# Fitting a minibinder to an Rrf2 family protein

The starting design is a 68-residue minibinder that lays its second helix and a later loop against an Rrf2 family protein from Massilia.

Target: MRADFRLARMLHALVHIHGRKGTTSSEELAVVLDTNPVLVRRMMGGLRDAGYVQSTAGRNGGWVLSVDPDSITMLDVYEALEEPVIFAIGANVDHPGCAQEQAISGALEVAMAQAAGALLREFSQVKLSAFMPPPNA

Starting design: PSVAEVERMSPDTLAYLLFQLRRERRKARRAGDGRELRRLNREAHKVYIVAKRRFPGDAELFLKQGRL

This is the structural model for those sequences.
């Protein structure tokens, strides 16, 4: 399984945008995240669709945070990613009538649901504001 | 899962179930599959109502308004 850095990158992008007193262009974010503006726009689209950022038009267009950082969590950001996946462990369906395959798949599903739920709980306890300086600091 | 099964789930299992339902809902929305979207919305709402009733202190875990 290859590492998925999207959560960390999205959190970093949001922190950067908040620290700016205006808008932040996709080009600026691409430099910050060491990537290109097309990929940045794709990533930011998910956050916009969730209502956490807005894009502005015009001469000084770019991205701004559209929620209070105290009002969203790491879980909120994680769920805004396109097709977020917790584990690369799957339950196969090679022989749908096989009792042993069904039993194995069931056990995997139970274990992964419990572990995944625990991870989501940890994410839900971390506010975006935890990564930002206090107001007027 | 049935209402009876959902009533027995741990808060972590409920959170994972809602996460999966929201993921499938996003897929249905992108695909323009209105029938599946309505089905998933009903399922997610049923689970959310039980989760909110059973575990009112875990609002951040289950769903903010607007994600349901």
């Amino acid at each position: 399984m290859r590492a998925d850095f999207r959560l960390a990158r999205m959190l970093h992008a949001l922190v950067h945008i908040h620290g700016r007193k205006g808008t932040t262009s996709s080009e600026e974010l691409a430099v910050v995240l060491d990537t290109n503006p097309v990929l940045v726009r794709r990533m930011m689209g998910g956050l916009r669709d969730a209502g956490y950022v807005q894009s502005t038009a015009g001469r000084n267009g770019g991205w701004v945070l559209s929620v209070d950082p105290d009002s969203i969590t790491m879980l909120d950001v994680y769920e805004a990613l396109e097709e977020p996946v917790i584990f690369a462990i799957g339950a196969n369906v090679d022989h749908p009538g096989c009792a042993q395959e069904q039993a194995i798949s069931g056990a995997l599903e139970v274990a992964m649901a419990q572990a995944a739920g625990a991870l989501l709980r940890e994410f839900s306890q971390v506010k975006l504001s935890a990564f930002m300086p206090p107001p007027n600091a | 899962p049935s209402v009876a099964e959902v009533e027995r789930m741990s808060p972590d299992t409920l959170a994972y179930l809602l996460f999966q339902l929201r993921r499938e809902r996003r897929k249905a929305r992108r695909a323009g599959d209105g029938r599946e979207l309505r089905r998933l919305n009903r399922e997610a709402h049923k689970v959310y109502i039980v989760a909110k009733r059973r575990f009112p202190g875990d609002a951040e875990l289950f769903l903010k308004q607007g994600r349901l």

Along that helix, the binder's Y16 and F19 cover a largely nonpolar target patch that includes Y78, I86, A113 and L120. On either side, binder D12 pairs with target R121, and binder R22 with target E79. The loop adds salt bridges to target D76 and R121.

All structures and binding outcomes here are computational estimates, and none has been measured.

## 1. What does F19P do?

F19P brings a large predicted loss. The phenylalanine rests against target Y78, E79, P84, I86 and L120, whereas the mutant cannot be placed reliably. Proline removes the ring and may also distort the helix.

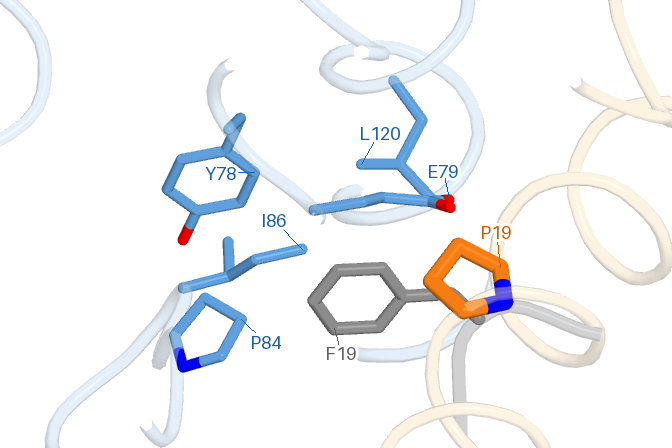
F19P laid onto the earlier pose, with the old side chain gray, the new one orange and target Y78, E79, P84, I86 and L120 blue. These views use one predicted model apiece and draw its polar contacts as dashes; the discussion ignores those that don't recur across predictions.

## 2. How do P11Y and Y16W fare together?

The pair is inferior by the score. Binder P11 only grazes target R121, while Y16 covers target I86, A113 and A116. Either larger ring might crowd the interface, but the mutant's pose is too uncertain to tell.

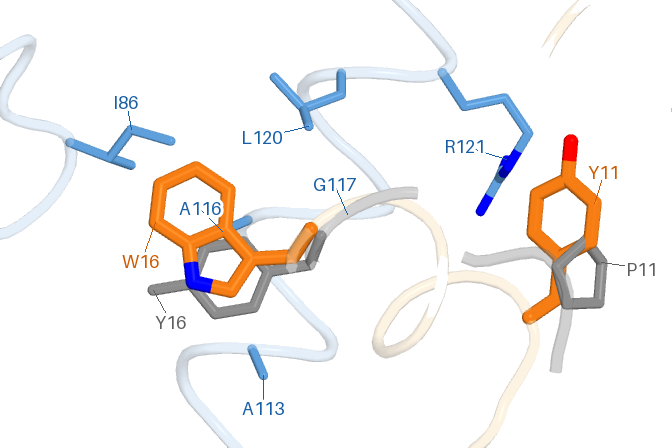
P11Y and Y16W with target I86, A113, A116 and R121.

## 3. What happens with Y16M?

Y16M gives a predicted loss and no dependable pose. Flexible methionine may cover target I86, A113 and A116 less well than a flat ring does.

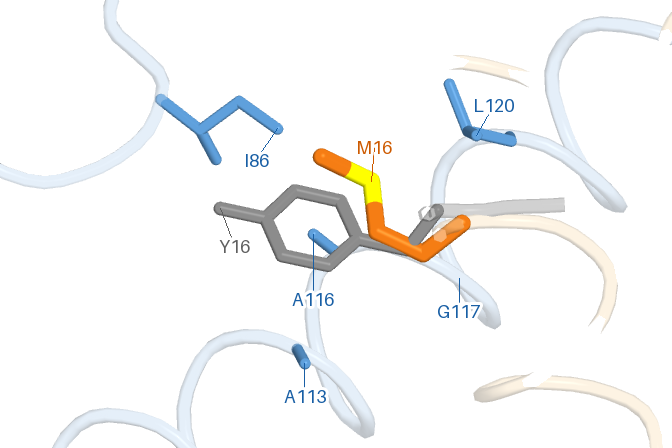
Y16M with target I86, A113 and A116.

## 4. Does K64M make a difference?

K64M leaves the score about level. Lysine's bonds to target D76 and the S71 backbone give way to methionine lying against target E79. Binder Q65 takes over both former partners, which may compensate.

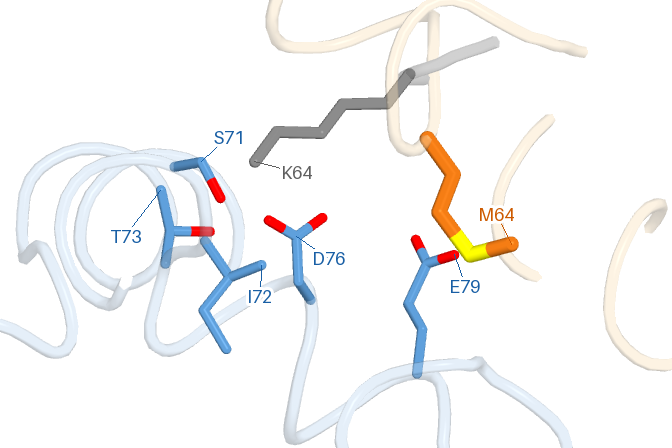
K64M with target S71, D76 and E79.

## 5. What comes of R30V with R67A?

There is no clear predicted change. Salt bridges to target E83 and D76 disappear, and neither new side chain finds a lasting partner. These bridges seem dispensable, though contacts also shift elsewhere.

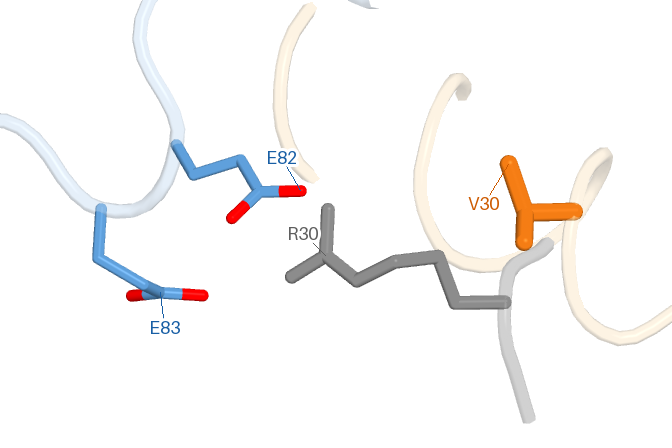
R30V with target E82 and E83.

## 6. How about D12N with R67H?

This mutant scores about the same. Binder N12 keeps a hydrogen bond to target R121 in place of the salt bridge and also meets target Q114. Binder positions 64 and 67 both lose their bridges to target D76, at no evident net cost.

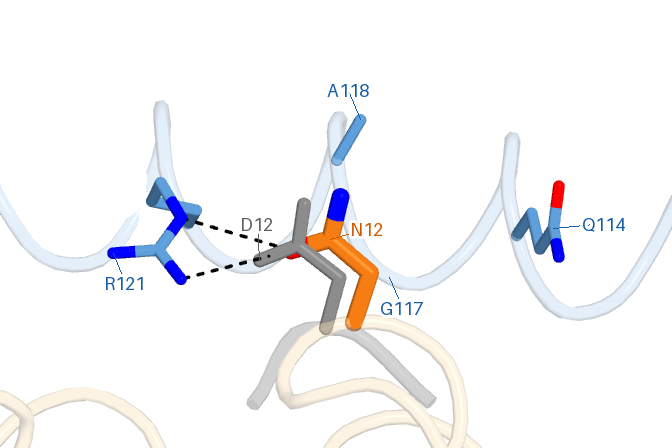
D12N with target Q114, G117 and R121.

## 7. Does R23A matter?

R23A makes little predicted difference. The arginine only skims target E83, P84 and V85, so alanine probably gives up little by falling short of them.

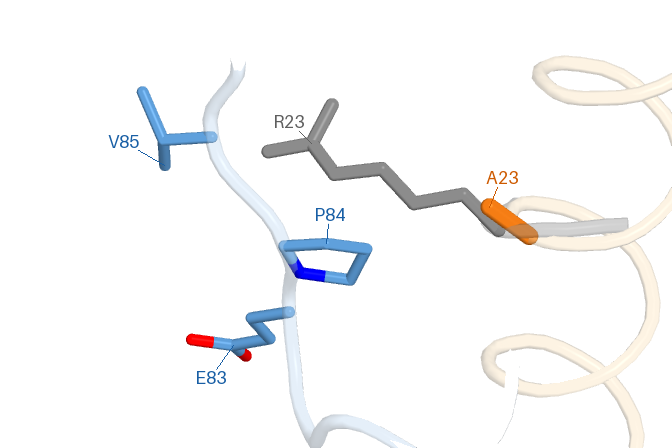
R23A with target E83, P84 and V85.

## 8. What do K27R and R67S do?

Together they leave the score essentially unchanged. Binder position 27 gains a salt bridge to target E83 as position 67 loses one to target D76. The effects may cancel, or both may be small.

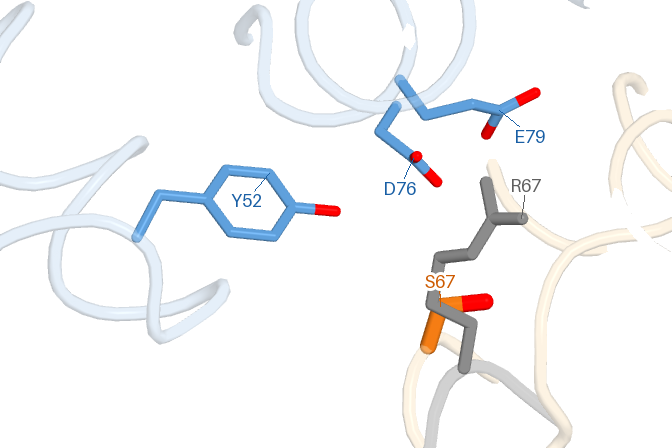
R67S with target Y52, D76 and E79.

## 9. How does E60S fare?

E60S is superior by the score and replaces the start as the best design so far. Glutamate hardly reaches the target, whereas serine lies against target R121, hydrogen-bonds to it, and bonds through its backbone to target S124. The smaller residue may let the loop settle closer.

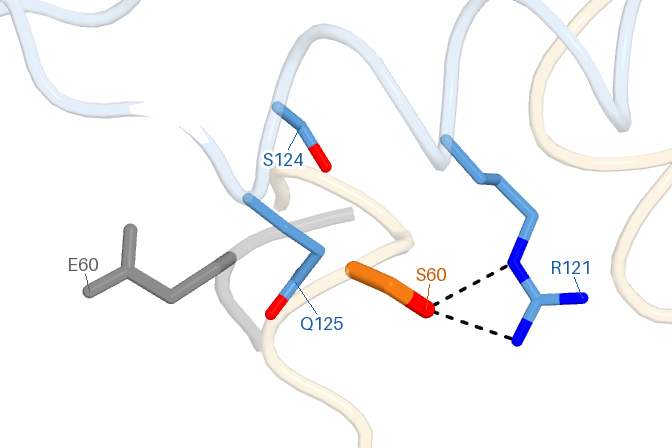
E60S with target R121, S124 and Q125, the old binder laid onto the new pose.

## 10. What follows from T13I?

T13I yields a predicted gain and is kept. Threonine only brushes target A113 and Q114, while isoleucine packs against both, plausibly burying more nonpolar surface. Binder S10 and D12 also gain hydrogen bonds to target Q114.

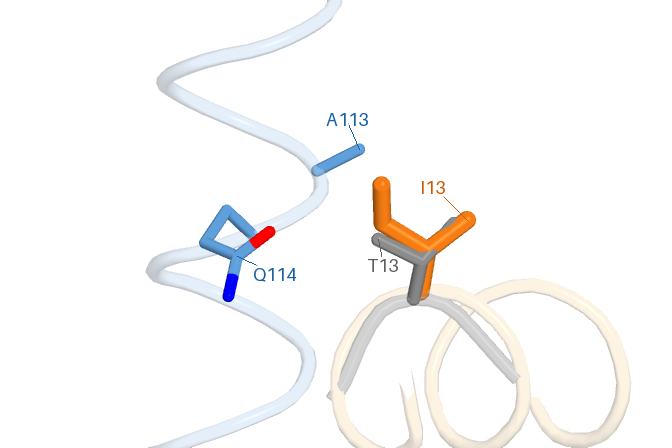
T13I with target A113 and Q114.

## 11. What is the effect of R22N?

By the score, R22N is inferior to the best design so far. Arginine lies along target E79 and pairs with its charge. Short, neutral asparagine scarcely reaches it, which probably explains the loss.

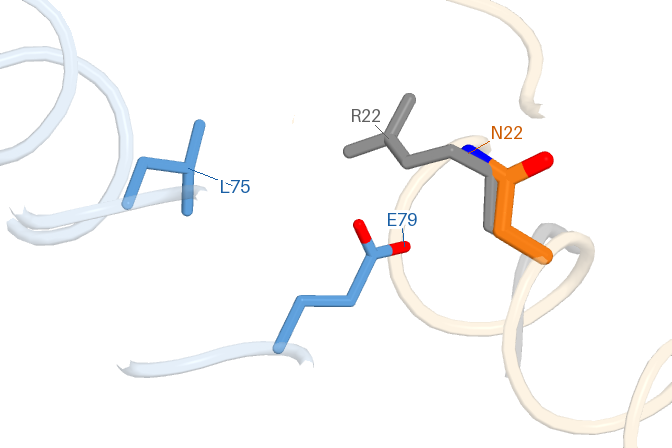
R22N with target L75 and E79.

## 12. Does R23Q shift the balance?

The score holds roughly steady with R23Q. Binder R23 now has a salt bridge to target E83, which glutamine trades for packing against target P84. Binder R26 gains hydrogen bonds to the target backbone, and the exchange appears even.

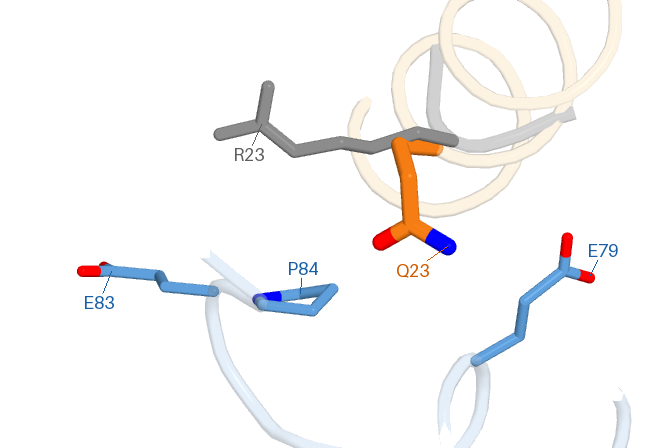
R23Q with target E79, E83 and P84.

## 13. What does A59L change?

A59L produces neither a clear predicted gain nor a loss. Unlike alanine, leucine reaches target R121, but binder S60 lets go of that residue, so one contact may simply replace another.

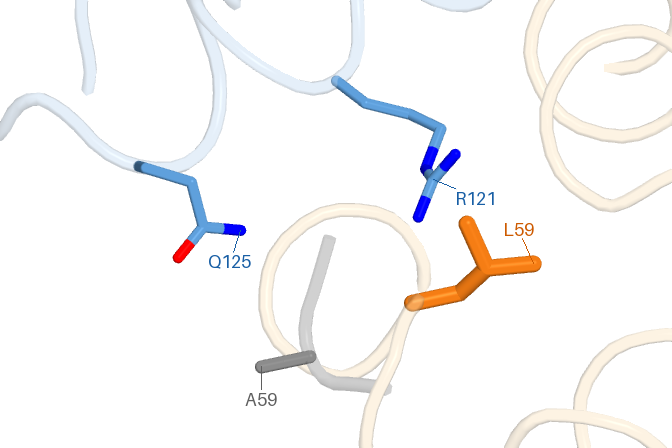
A59L with target R121 and Q125.

## 14. How does F19Q compare?

F19Q is far inferior by the score. The ring's packing against target Y78, E79 and L120 gives way to an uncertain pose. Since glutamine suits a helix yet fares badly like proline, the large nonpolar ring itself probably matters.

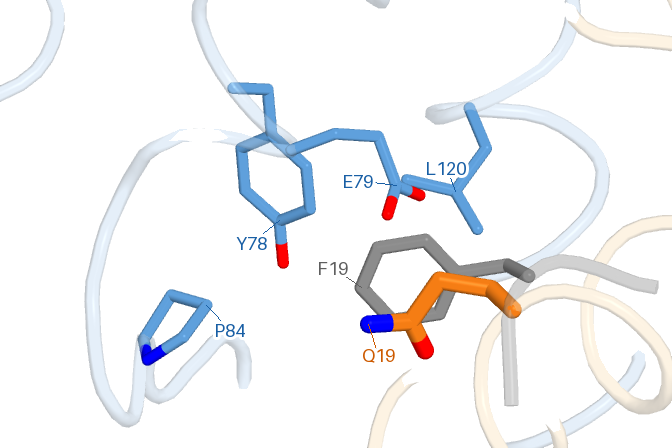
F19Q with target Y78, E79, P84 and L120.

## 15. What happens with A15L?

A predicted gain follows, and A15L joins E60S and T13I. Alanine touches target R121, while leucine also extends to target L120. This added hydrophobic contact may outweigh binder S60's lost hold on target R121.

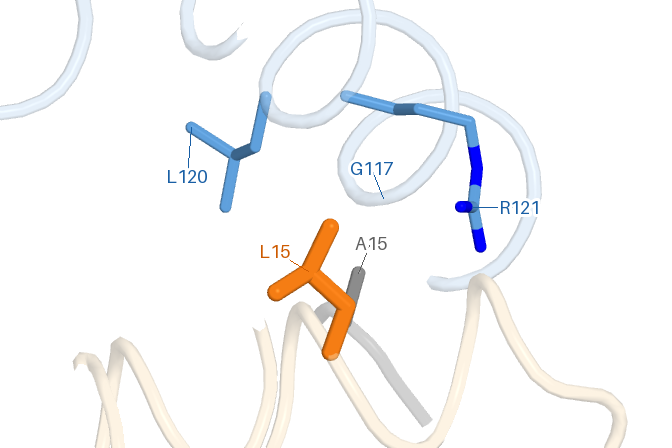
A15L with target G117, L120 and R121.

## 16. What comes of D12T with Y16W?

The combination causes a large predicted loss. Tryptophan adds contacts with target I86 and L120, but threonine forfeits the salt bridge to target R121 and the hydrogen bond to target Q114. Lost polar bonds, an awkwardly large ring or both could be responsible.

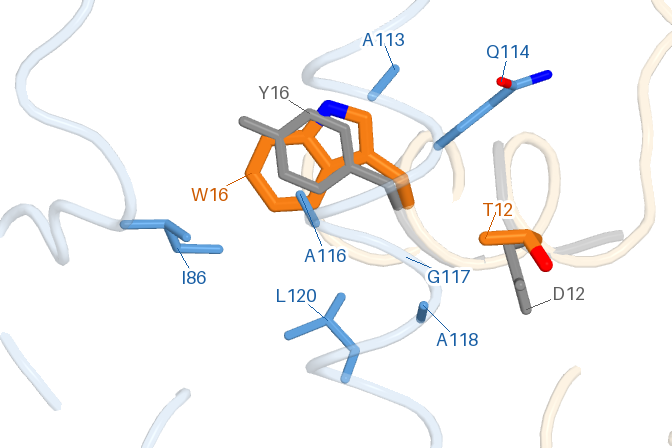
D12T and Y16W with target I86, A113, Q114 and L120.

## 17. What does K27R do alone?

K27R scores on a par with the best design so far. Here lysine has the salt bridge to target E83 and arginine lacks it, the reverse of mutant 8. That bridge seems to count for little.

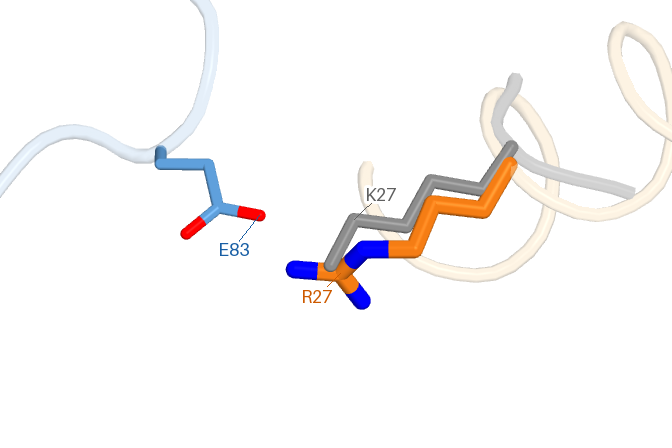
K27R with target E83.

## 18. How do R23Q and R25M fare together?

The pair is superior by the score, and both mutations are kept. Glutamine stays against target P84 and adds a hydrogen bond to the target's E79 backbone, while binder R26 gains bonds to the backbone of target A80 and L81. Binder position 25 has no stable target contact before or after. R23Q alone is neutral in mutant 12, on an earlier design, so the contacts do not settle which mutation is responsible.

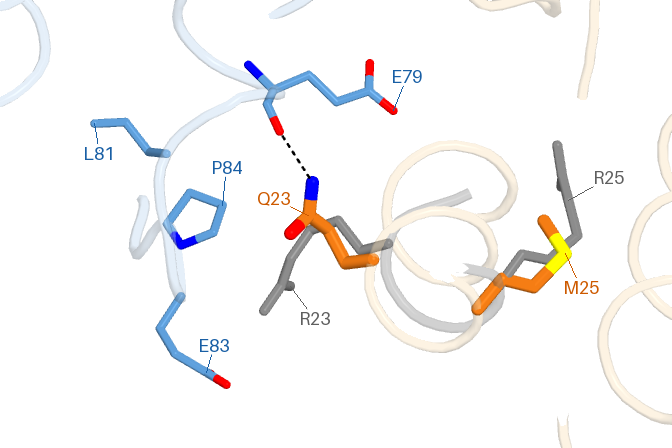
R23Q and R25M with target E79, L81 and P84.

## 19. What is the effect of L61S?

L61S leads to a large predicted loss. Leucine leans on target R121, whereas serine offers it a hydrogen bond, and links to target E82 and D76 vanish elsewhere. Nonpolar bulk probably helps seat the loop.

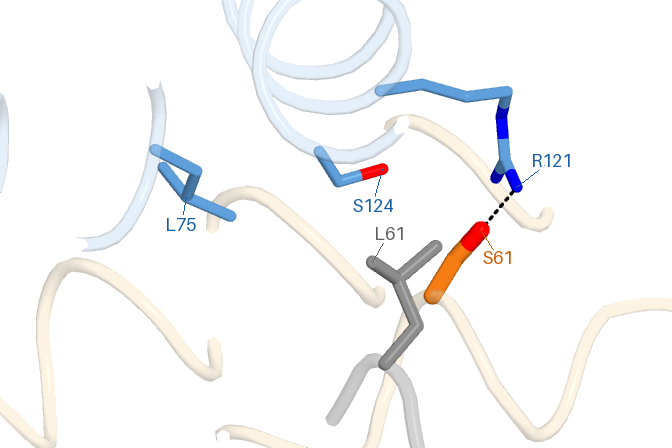
L61S with target L75, R121 and S124.

## What this target wants from a binder

The best design overall is mutant 18, which carries T13I, A15L, R23Q, R25M and E60S. It is far superior to the start by the score, and its interface is predicted with confidence.

Final design: PSVAEVERMSPDILLYLLFQLRQEMRKARRAGDGRELRRLNREAHKVYIVAKRRFPGDASLFLKQGRL

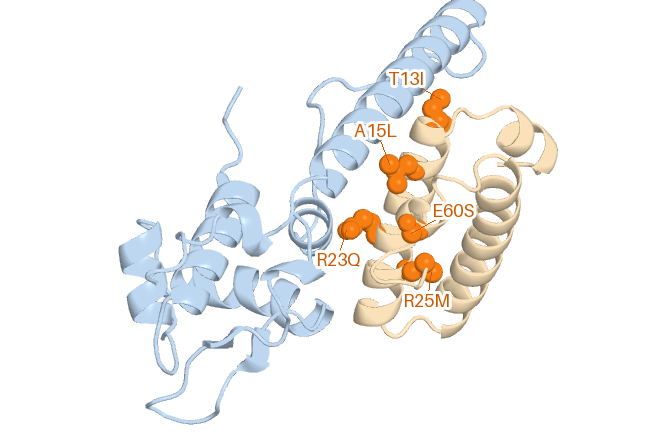
The final complex, with the target pale blue, the binder pale orange and side chains that differ from the start as orange spheres.

The predictions favor a nonpolar face on the binder's second helix: F19 against target Y78, P84 and L120, Y16 over target I86, A113 and A116, and branched side chains at 13 and 15 reaching target A113 and L120. In the binder's loop, they favor a small serine at 60 and leucine at 61 against target R121.

Around this core, they favor keeping binder R22 paired with target E79 and, less certainly, binder D12 with target R121. Binder Q23 and R26 supply hydrogen bonds to the target backbone, though their separate worth is unresolved. Salt bridges from binder positions 27, 30, 64 and 67 appear replaceable.

The predictions argue against replacing the binder's F19 or Y16, shortening R22 to a neutral residue, or making position 61 small and polar.